# Binder Swaps on a Plasmid Stabilization Protein: Questions and Answers

## The target and its site

The target is a plasmid stabilization system protein from Bacteroidota, possibly one domain of it. Proteins of this kind often belong to toxin–antitoxin pairs.

Target sequence: MSYTVIFKEEAGYDVFDSRNWYESRRIGLGDEFLDEIEEYVKVLEQNPQIFQVRKHNWRYCPLKRFPYLIVFEIEQQVVVVYAVFNT

The site is mostly helical. Target residues Tyr13, Val15, Phe16, Leu34, Ile37 and Val41 give it an oily surface, joined by Val5 and Phe7 from strands and Ile27 from a loop. Around them sit acids (Glu23, Asp31, Asp35, Glu38) and the basic Arg19, Arg25 and Arg26.

The binder is a 93-residue helical minibinder.

Starting design: MVLSRKKLIKKLEIVFARKIKKEEKKAKESGSALSEIWKLVIPYEKQQLKNYIKYVKESGKSEEEIYKTVVRQIVGRYDPGSKEYKENKKLFQ

The predicted pose of the binder on its target:
């Protein structure tokens, strides 16, 4: 059984802004950033519990290529993404 | 000089058409958590193409400087693993 992943509105806009920043550095790089976020969203859809609780019931999923963390909670069968942080 | 700017604009249009086609495909993937973000990307990309074309037509800089600036944005300084980077590099060789 898979999880539904949703982004809080401000987390979604932060991802969009970060994507645009990478795109300003090199055309196509921002789309690669979104592709990696999608890759890890698929991991969260299947097994978000592999990322342990760190603070305040939040879990952190680090990206590999980009210095970012996906910050989320699990609420029933929903993964709620609160933030995507530059580290 | 005018011919070089027209050629550069045509190459920009090709690069952005390829990007937007991919972005439209991503935005249509049903059930994707990022679908709405990909939908925001498309109008942003169309505006960026307009901004690049405006720069090429209006900047007042030399054709060499304009070409270097645009190529650096398209090919970048790193890289190289992506298909898009390789395709863009060929286009601007």
């Amino acid at each position: 059984m898979s999880y539904t992943v949703i982004f809080k509105e401000e987390a979604g806009y932060d991802v969009f802004d970060s994507r645009n920043w990478y795109e300003s550095r090199r055309i196509g790089l921002g789309d690669e950033f979104l592709d990696e976020i999608e890759e890890y969203v698929k991991v969260l859809e299947q097994n978000p519990q592999i990322f342990q609780v760190r603070k305040h019931n939040w879990r952190y999923c680090p990206l590999k290529r980009f210095p970012y963390l996906i910050v989320f909670e699990i609420e029933q069968q929903v993964v709620v993404v609160y933030a995507v942080f530059n580290t | 000089m005018v011919l070089s700017r027209k050629k550069l604009i045509k190459k920009l249009e090709i690069v952005f058409a390829r990007k937007i086609k991919k972005e439209e495909k991503k935005a249509k993937e049903s059930g994707s958590a990022l679908s709405e973000i990909w939908k925001l990307v498309i109008p942003y990309e169309k505006q960026q193409l307009k901004n690049y074309i405006k720069y090429v037509k209006e900047s007042g800089k030399s054709e060499e400087e304009i070409y270097k600036t645009v190529v650096r944005q398209i090919v970048g300084r790193y890289d190289p693993g992506s298909k898009e980077y390789k395709e863009n590099k060929k286009l601007f060789q």

No measured affinities support what follows: structures and outcomes alike are computed predictions.

## F16V + I74V + R77D

What happens when the starting design, the first running best, takes F16V, I74V and R77D together?

Result: predicted affinity is lower, and the starting design stays the running best. Binder Phe16 (helix 1) and Ile74 (helix 3) both rest on target Ile27. Val16 loses that contact, and Val74 only grazes Ile27 and Arg26. Residue 77 has no steady contact before or after. The smaller side chains probably leave Ile27 less covered.

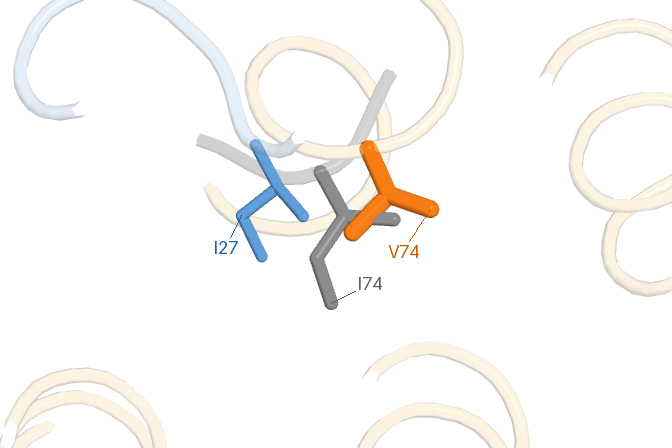
Close-up of I74V beside target Ile27, with the old side chain gray, the new one orange and the target residue blue. Throughout, dashed lines are the polar contacts of just the one model drawn; some don't hold up in repeat predictions, and the text doesn't count them.

## F16Y + L40E + E45Q

Can the same starting design take F16Y, L40E and E45Q?

Result: the predicted effect is strongly negative, so nothing is carried forward. The model gives no trustworthy pose, and the new contacts cannot be read. Before the swaps, binder Phe16 covers target Ile27, Leu40 (helix 2) sits against Tyr13 and Phe16, and Glu45 (helix 2) forms a salt bridge with Arg19. E45Q removes the negative charge facing Arg19, which may be part of the cost.

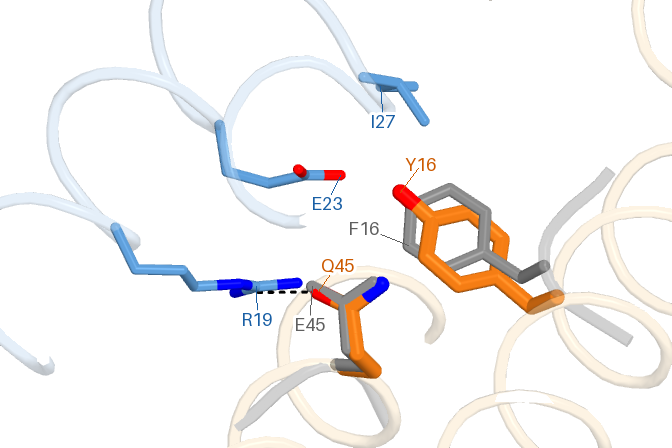
Close-up of E45Q and F16Y, with target Arg19, Glu23 and Ile27.

## K26I + I37T + E84D

How does the starting design respond to K26I, I37T and E84D?

Result: predicted affinity is much lower, and the running best is unchanged. Again the variant has no dependable pose. Binder Lys26 (helix 1) originally bridges target Asp35 and Glu38, while Ile37 (helix 2) nestles among Gly12, Val15, Phe16 and Leu34. Glu84 (helix 4) merely sits near Glu32, a like charge that aspartate would keep. Threonine is smaller and more polar than isoleucine, so it probably suits the oily surface around residue 37 less well.

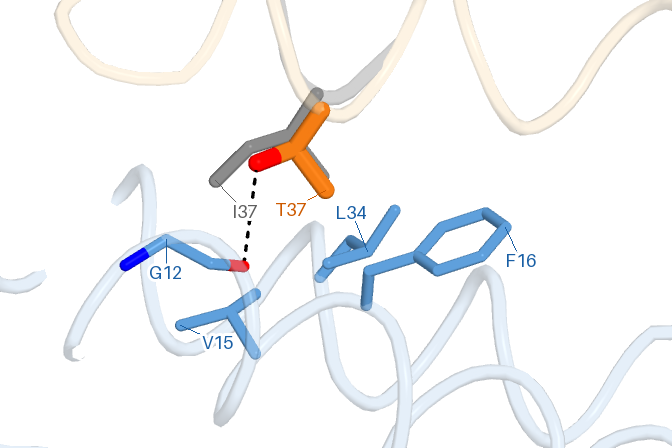
Close-up of I37T, with target Gly12, Val15, Phe16 and Leu34.

## K22H + S32R + L40I

What do K22H, S32R and L40I do to the starting design?

Result: a large drop in predicted affinity, and the variant is set aside. Its interface cannot be modelled reliably. In the running best, binder Lys22 (helix 1) bridges target Asp35, Ser32 (loop) grazes Glu38, and Leu40 meets Tyr13 and Phe16. L40I stays oily and S32R brings a positive charge near an acid, so simple chemistry does not account for so large a loss.

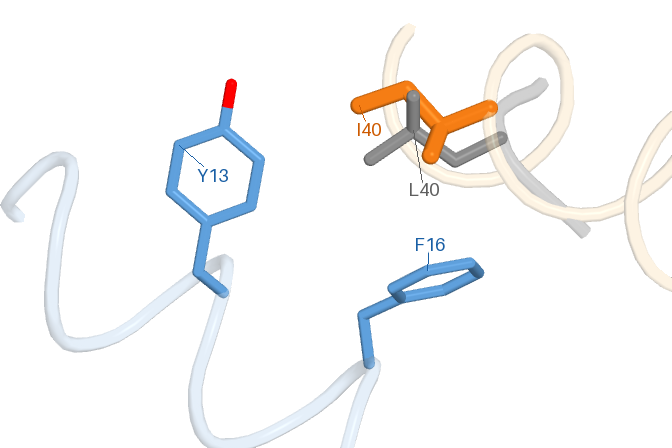
Close-up of L40I, laid onto the earlier design's pose, with target Tyr13 and Phe16.

## K19D + E23D + K26Y

What if three charged positions on helix 1 change at once, through K19D, E23D and K26Y?

Result: the predicted effect is strongly negative, and the starting design remains the running best. No reliable pose emerges. Binder Lys19 had bridged target Glu23 and Asp31, Glu23 had bridged Arg19, and Lys26 had bridged Asp35 and Glu38. K19D reverses a charge that faced two acids, which probably introduces repulsion.

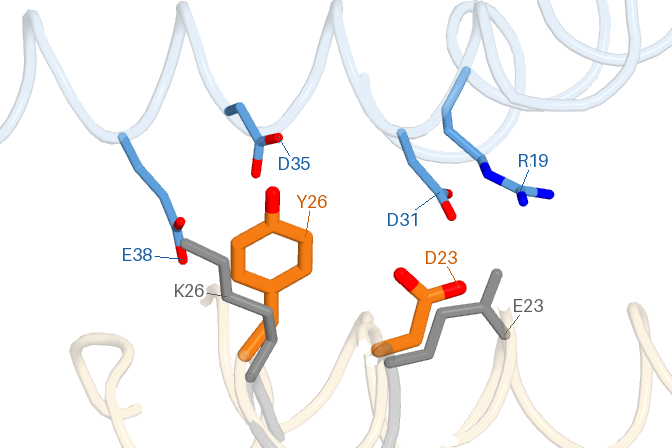
Close-up of K26Y and E23D, laid onto the earlier design's pose, with target Arg19, Asp31, Asp35 and Glu38.

## L34M + W38Y + I74F

Does the starting design gain or lose from L34M, W38Y and I74F?

Result: predicted affinity is higher, and this variant becomes the new running best. Binder Met34 (helix 2) keeps target Ile37 and Glu38 and trades Phe7 for Val41. Tyr38 (helix 2) keeps Leu34 but gives up Asp31 and Glu38, including a hydrogen bond to Glu38. Phe74 still covers Ile27. Elsewhere, Ser30 gains a hydrogen bond to Glu38 and Ile37 reaches Phe7, while Phe16 and Lys19 leave Ile27 and Lys22 loses its bridge to Asp35. With contacts both won and lost, the gain has no clear explanation, and no single swap can claim it.

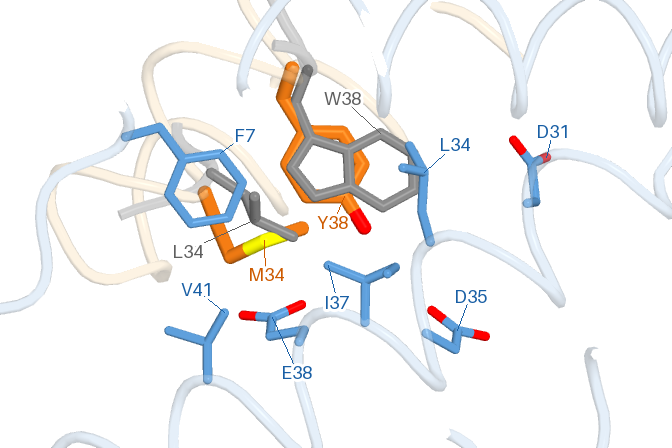
Close-up of L34M and W38Y, with target Phe7, Asp31, Leu34, Asp35, Ile37, Glu38 and Val41.

## K19F + M34I + Y38L

Can the new running best take K19F, M34I and Y38L?

Result: predicted affinity falls sharply, and the variant is not kept. Its pose is too uncertain to interpret. Beforehand, binder Lys19 bridges target Glu23, Met34 touches Ile37, Glu38 and Val41, and Tyr38 rests on Leu34. K19F removes a positive charge beside an acid, a likely contributor to the loss.

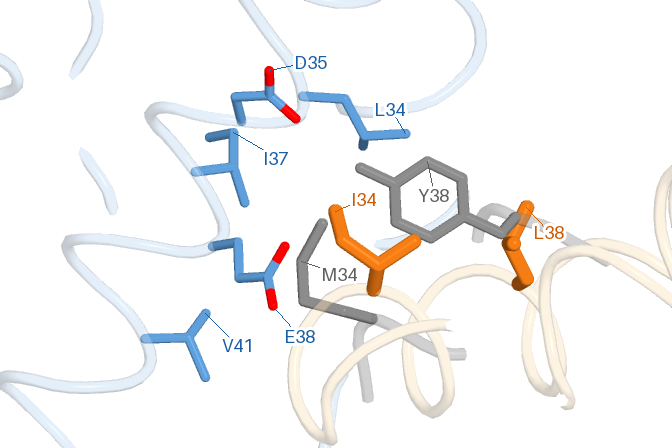
Close-up of M34I and Y38L, with target Leu34, Asp35, Ile37, Glu38 and Val41.

## A33L + L40Y + E45D

What follows when A33L, L40Y and E45D enter the running best?

Result: the predicted effect is negative, and the running best stands. Binder Leu33 (loop) keeps target Phe7 but loses Val5, and Tyr40 keeps Phe16 but loses Tyr13. Asp45 still bridges Arg19, yet now lies near Asp31 as well as Glu23. Lys19 and Tyr52 gain Ile27 and Met34 gains Leu34, but Met34 loses Val41, Ile37 loses Phe7 and Ser30 loses its hydrogen bond to Glu38. The extra acid near Asp45 may add repulsion.

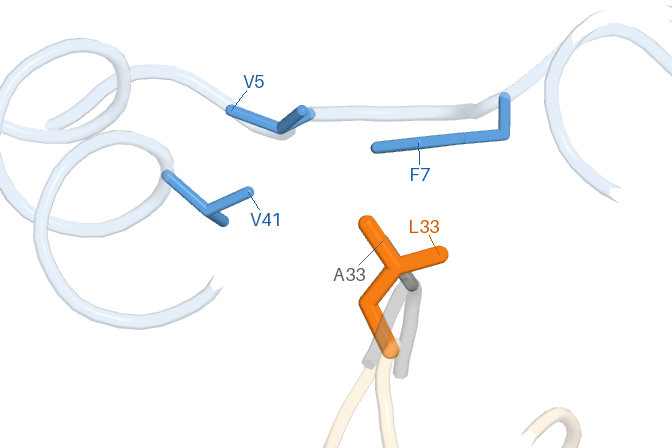
Close-up of A33L, with target Val5, Phe7 and Val41.

## M34K + Y52F + F74L

How does the running best fare with M34K, Y52F and F74L?

Result: much lower predicted affinity, so the variant is dropped. There is no dependable pose to read. Binder Met34 had rested on target Ile37, Glu38 and Val41, and Phe74 on Ile27, while Tyr52 (helix 2) only skimmed Ile27. M34K places a charge against partly oily surroundings, which may be costly despite nearby Glu38.

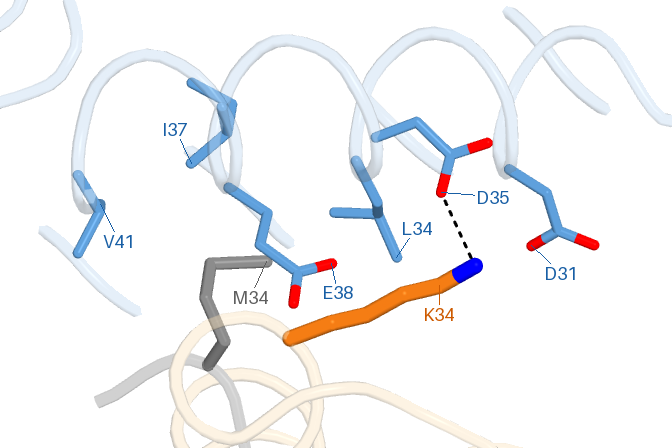
Close-up of M34K, with target Asp31, Leu34, Asp35, Ile37, Glu38 and Val41.

## E23K + L40N + F74I

Is anything gained by E23K, L40N and F74I?

Result: predicted affinity is essentially level, and the running best is retained. Binder Lys23 gives up the bridge to target Arg19, now a like-charge neighbor, and forms one with Asp31. Asn40 keeps Phe16 but not Tyr13, and Ile74 just brushes Ile27. Lys19 gains Ile27, Tyr38 gains Glu38, and Tyr44 exchanges Phe16 for a hydrogen bond to the backbone of Asn20; Ala33 loses Val5. Exchanging one salt bridge for another may help explain the balance.

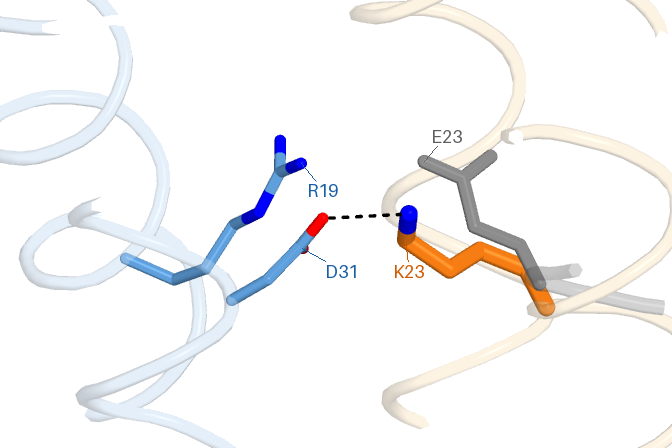
Close-up of E23K, with target Arg19 and Asp31.

## K26R + A33P + Y44N

What do K26R, A33P and Y44N do together in the running best?

Result: the predicted effect is negative, and none of the swaps is carried forward. Binder Arg26 bridges target Asp31 and Asp35 where Lys26 had bridged Glu38. Pro33 keeps Val5 and Phe7 and adds Val41, a residue Met34 no longer touches. Asn44 (helix 2) still meets Phe16 and hydrogen-bonds to Asn20. Y44N does shed a large aromatic surface, which may outweigh that bond.

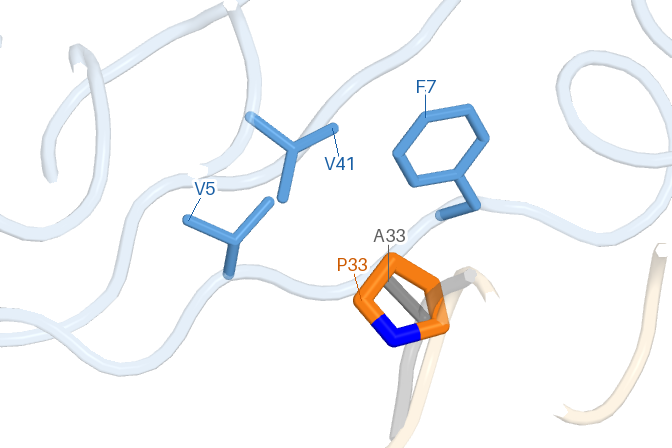
Close-up of A33P, with target Val5, Phe7 and Val41.

## K19R + S30K + A33P

What if A33P is instead combined with K19R and S30K?

Result: predicted affinity is higher, and this variant becomes the running best. Binder Arg19 keeps the bridge to target Glu23 and the like-charge proximity to Arg19. Lys30 (loop) loses serine's hydrogen bond to Glu38 and finds no steady partner. Pro33 again touches Val5, Phe7 and Val41. Met34 loses Val41, Ile37 loses Leu34, and Glu29 comes near Glu38, a like charge. K19R preserves the useful positive charge, but the contacts do not explain the improvement or show which swap matters.

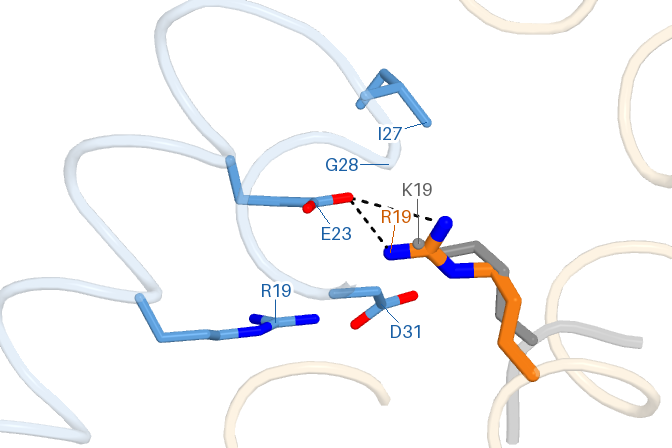
Close-up of K19R, with target Arg19, Glu23, Ile27, Gly28 and Asp31.

## L40H + V41A + R77K

Can the updated running best take L40H, V41A and R77K?

Result: predicted affinity is much lower, and the running best is unchanged. Binder His40 keeps target Phe16 but loses Tyr13, and Ala41 (helix 2) merely skims Phe16 and Arg19. Lys77 still rests on Arg26 and adds a hydrogen bond from its own backbone. Arg19 gains a bridge to Asp31, Met34 gains Phe7, and Ile37 trades Phe7 for Leu34; Tyr44 loses Phe16. Alanine's smaller side chain probably covers too little at position 41.

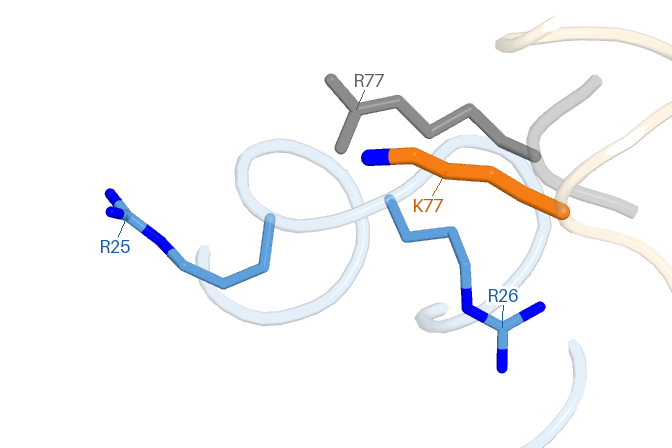
Close-up of R77K, with target Arg25 and Arg26.

## V41L + E45S + Y78F

And if V41L, E45S and Y78F go in together?

Result: the predicted effect is strongly negative, so the running best holds. The new interface cannot be placed with confidence. Previously binder Val41 touches target Phe16 and Arg19, Glu45 bridges Arg19, and Tyr78 (loop) covers Ile27. E45S removes the negative charge that pairs with Arg19, a plausible part of the loss.

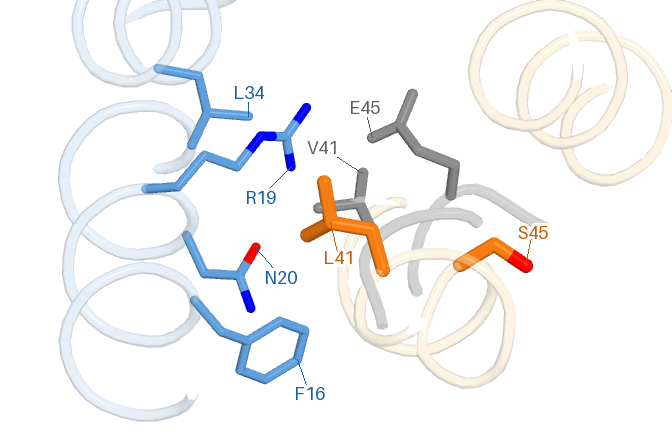
Close-up of V41L and E45S, with target Phe16, Arg19, Asn20 and Leu34.

## P33A + M34I + F74I

What happens when P33A restores the original alanine alongside M34I and F74I?

Result: predicted affinity drops a long way, and the variant is rejected. Binder Ala33 loses target Val41, Ile34 trades Ile37 for Phe7 while keeping Glu38, and Ile74 stays on Ile27. Phe16 and Arg19 even gain Ile27, and Arg19 adds a bridge to Asp31. These contacts do not explain so large a fall.

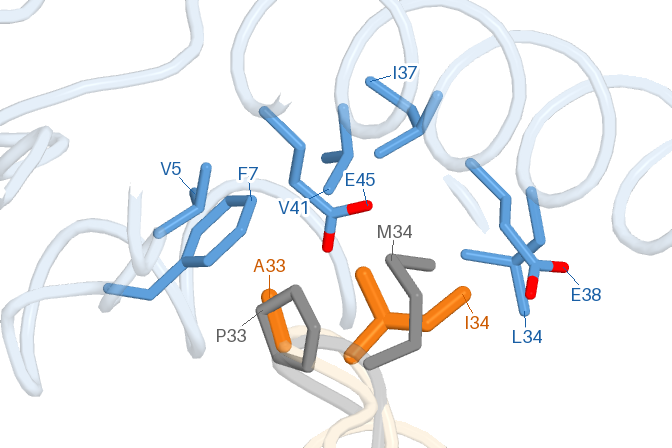
Close-up of M34I and P33A, with target Val5, Phe7, Leu34, Ile37, Glu38, Val41 and Glu45.

## E29A + L40F + Y78W

Does the running best benefit from E29A, L40F and Y78W?

Result: it does not; predicted affinity is lower, and the running best stays. Ala29 (loop) removes a like charge near target Glu38, and Phe40 keeps both Tyr13 and Phe16. Binder Arg19 gains a bridge to Asp31. Trp78, however, leaves Ile27 and only grazes Arg26, and that lost oily contact may matter.

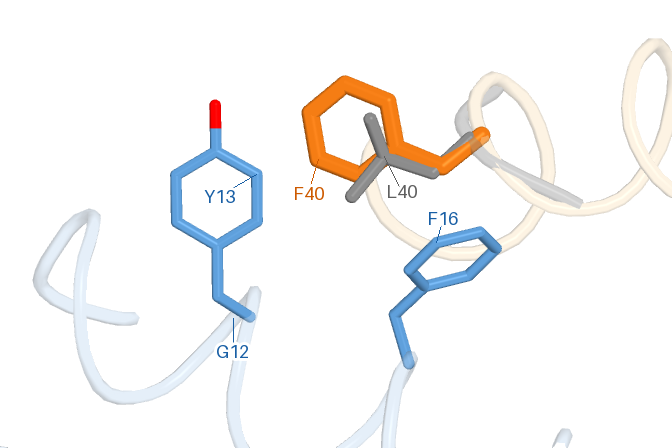
Close-up of L40F, with target Gly12, Tyr13 and Phe16.

## The final design

The overall best is the variant carrying K19R, S30K, A33P, L34M, W38Y and I74F. Its predicted affinity is much higher than that of the starting design.

Final design: MVLSRKKLIKKLEIVFARRIKKEEKKAKEKGSPMSEIYKLVIPYEKQQLKNYIKYVKESGKSEEEIYKTVVRQFVGRYDPGSKEYKENKKLFQ

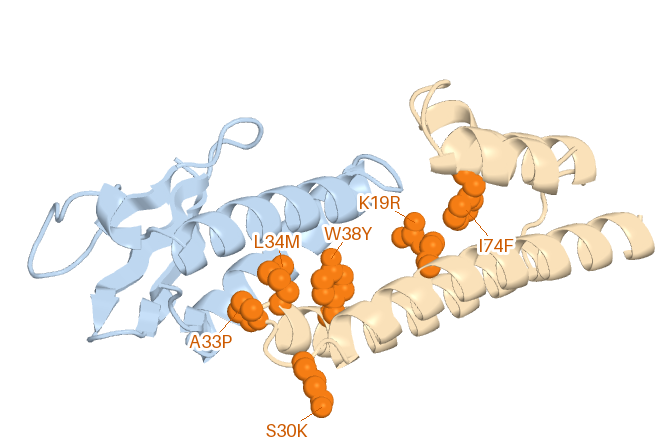
The whole final complex, with the target pale blue, the binder pale orange and the side chains that differ from the start shown as orange spheres.

## What this target wants from a binder

The predictions favor an oily strip flanked by matched charges. Because swaps were always tested in groups, each lesson below is a tendency, not proof.

On binder helix 2, medium or large oily and aromatic side chains carry the center: Met34, Ile37, Tyr38, Leu40, Val41 and Tyr44. Both the smaller alanine and the larger leucine at 41 appear only in much weaker predicted variants. Leu40 is a sound default, though asparagine there came through a combination that broke even. At 34, isoleucine and lysine both accompany large losses.

Around that strip, charge should answer charge. Position 19 favors a positive side chain facing target Glu23, and aspartate or phenylalanine there look risky. Lys26 suits the acids near Glu38. Glu45 suits target Arg19, and glutamine, serine and even aspartate all appear in weaker variants. Position 23 is less clear, since lysine was tolerated in one combination.

At the edge, Phe74 and Tyr78 cover target Ile27. Valine and leucine at 74 accompany losses, while isoleucine gives mixed results. In the loop, Pro33 touches Val5, Phe7 and Val41, but its own value remains unsettled because it appears in both a stronger and a weaker combination.

Above all, the predictions advise against reversing charges that face the target's acids, or trimming side chains that cover its oily surface.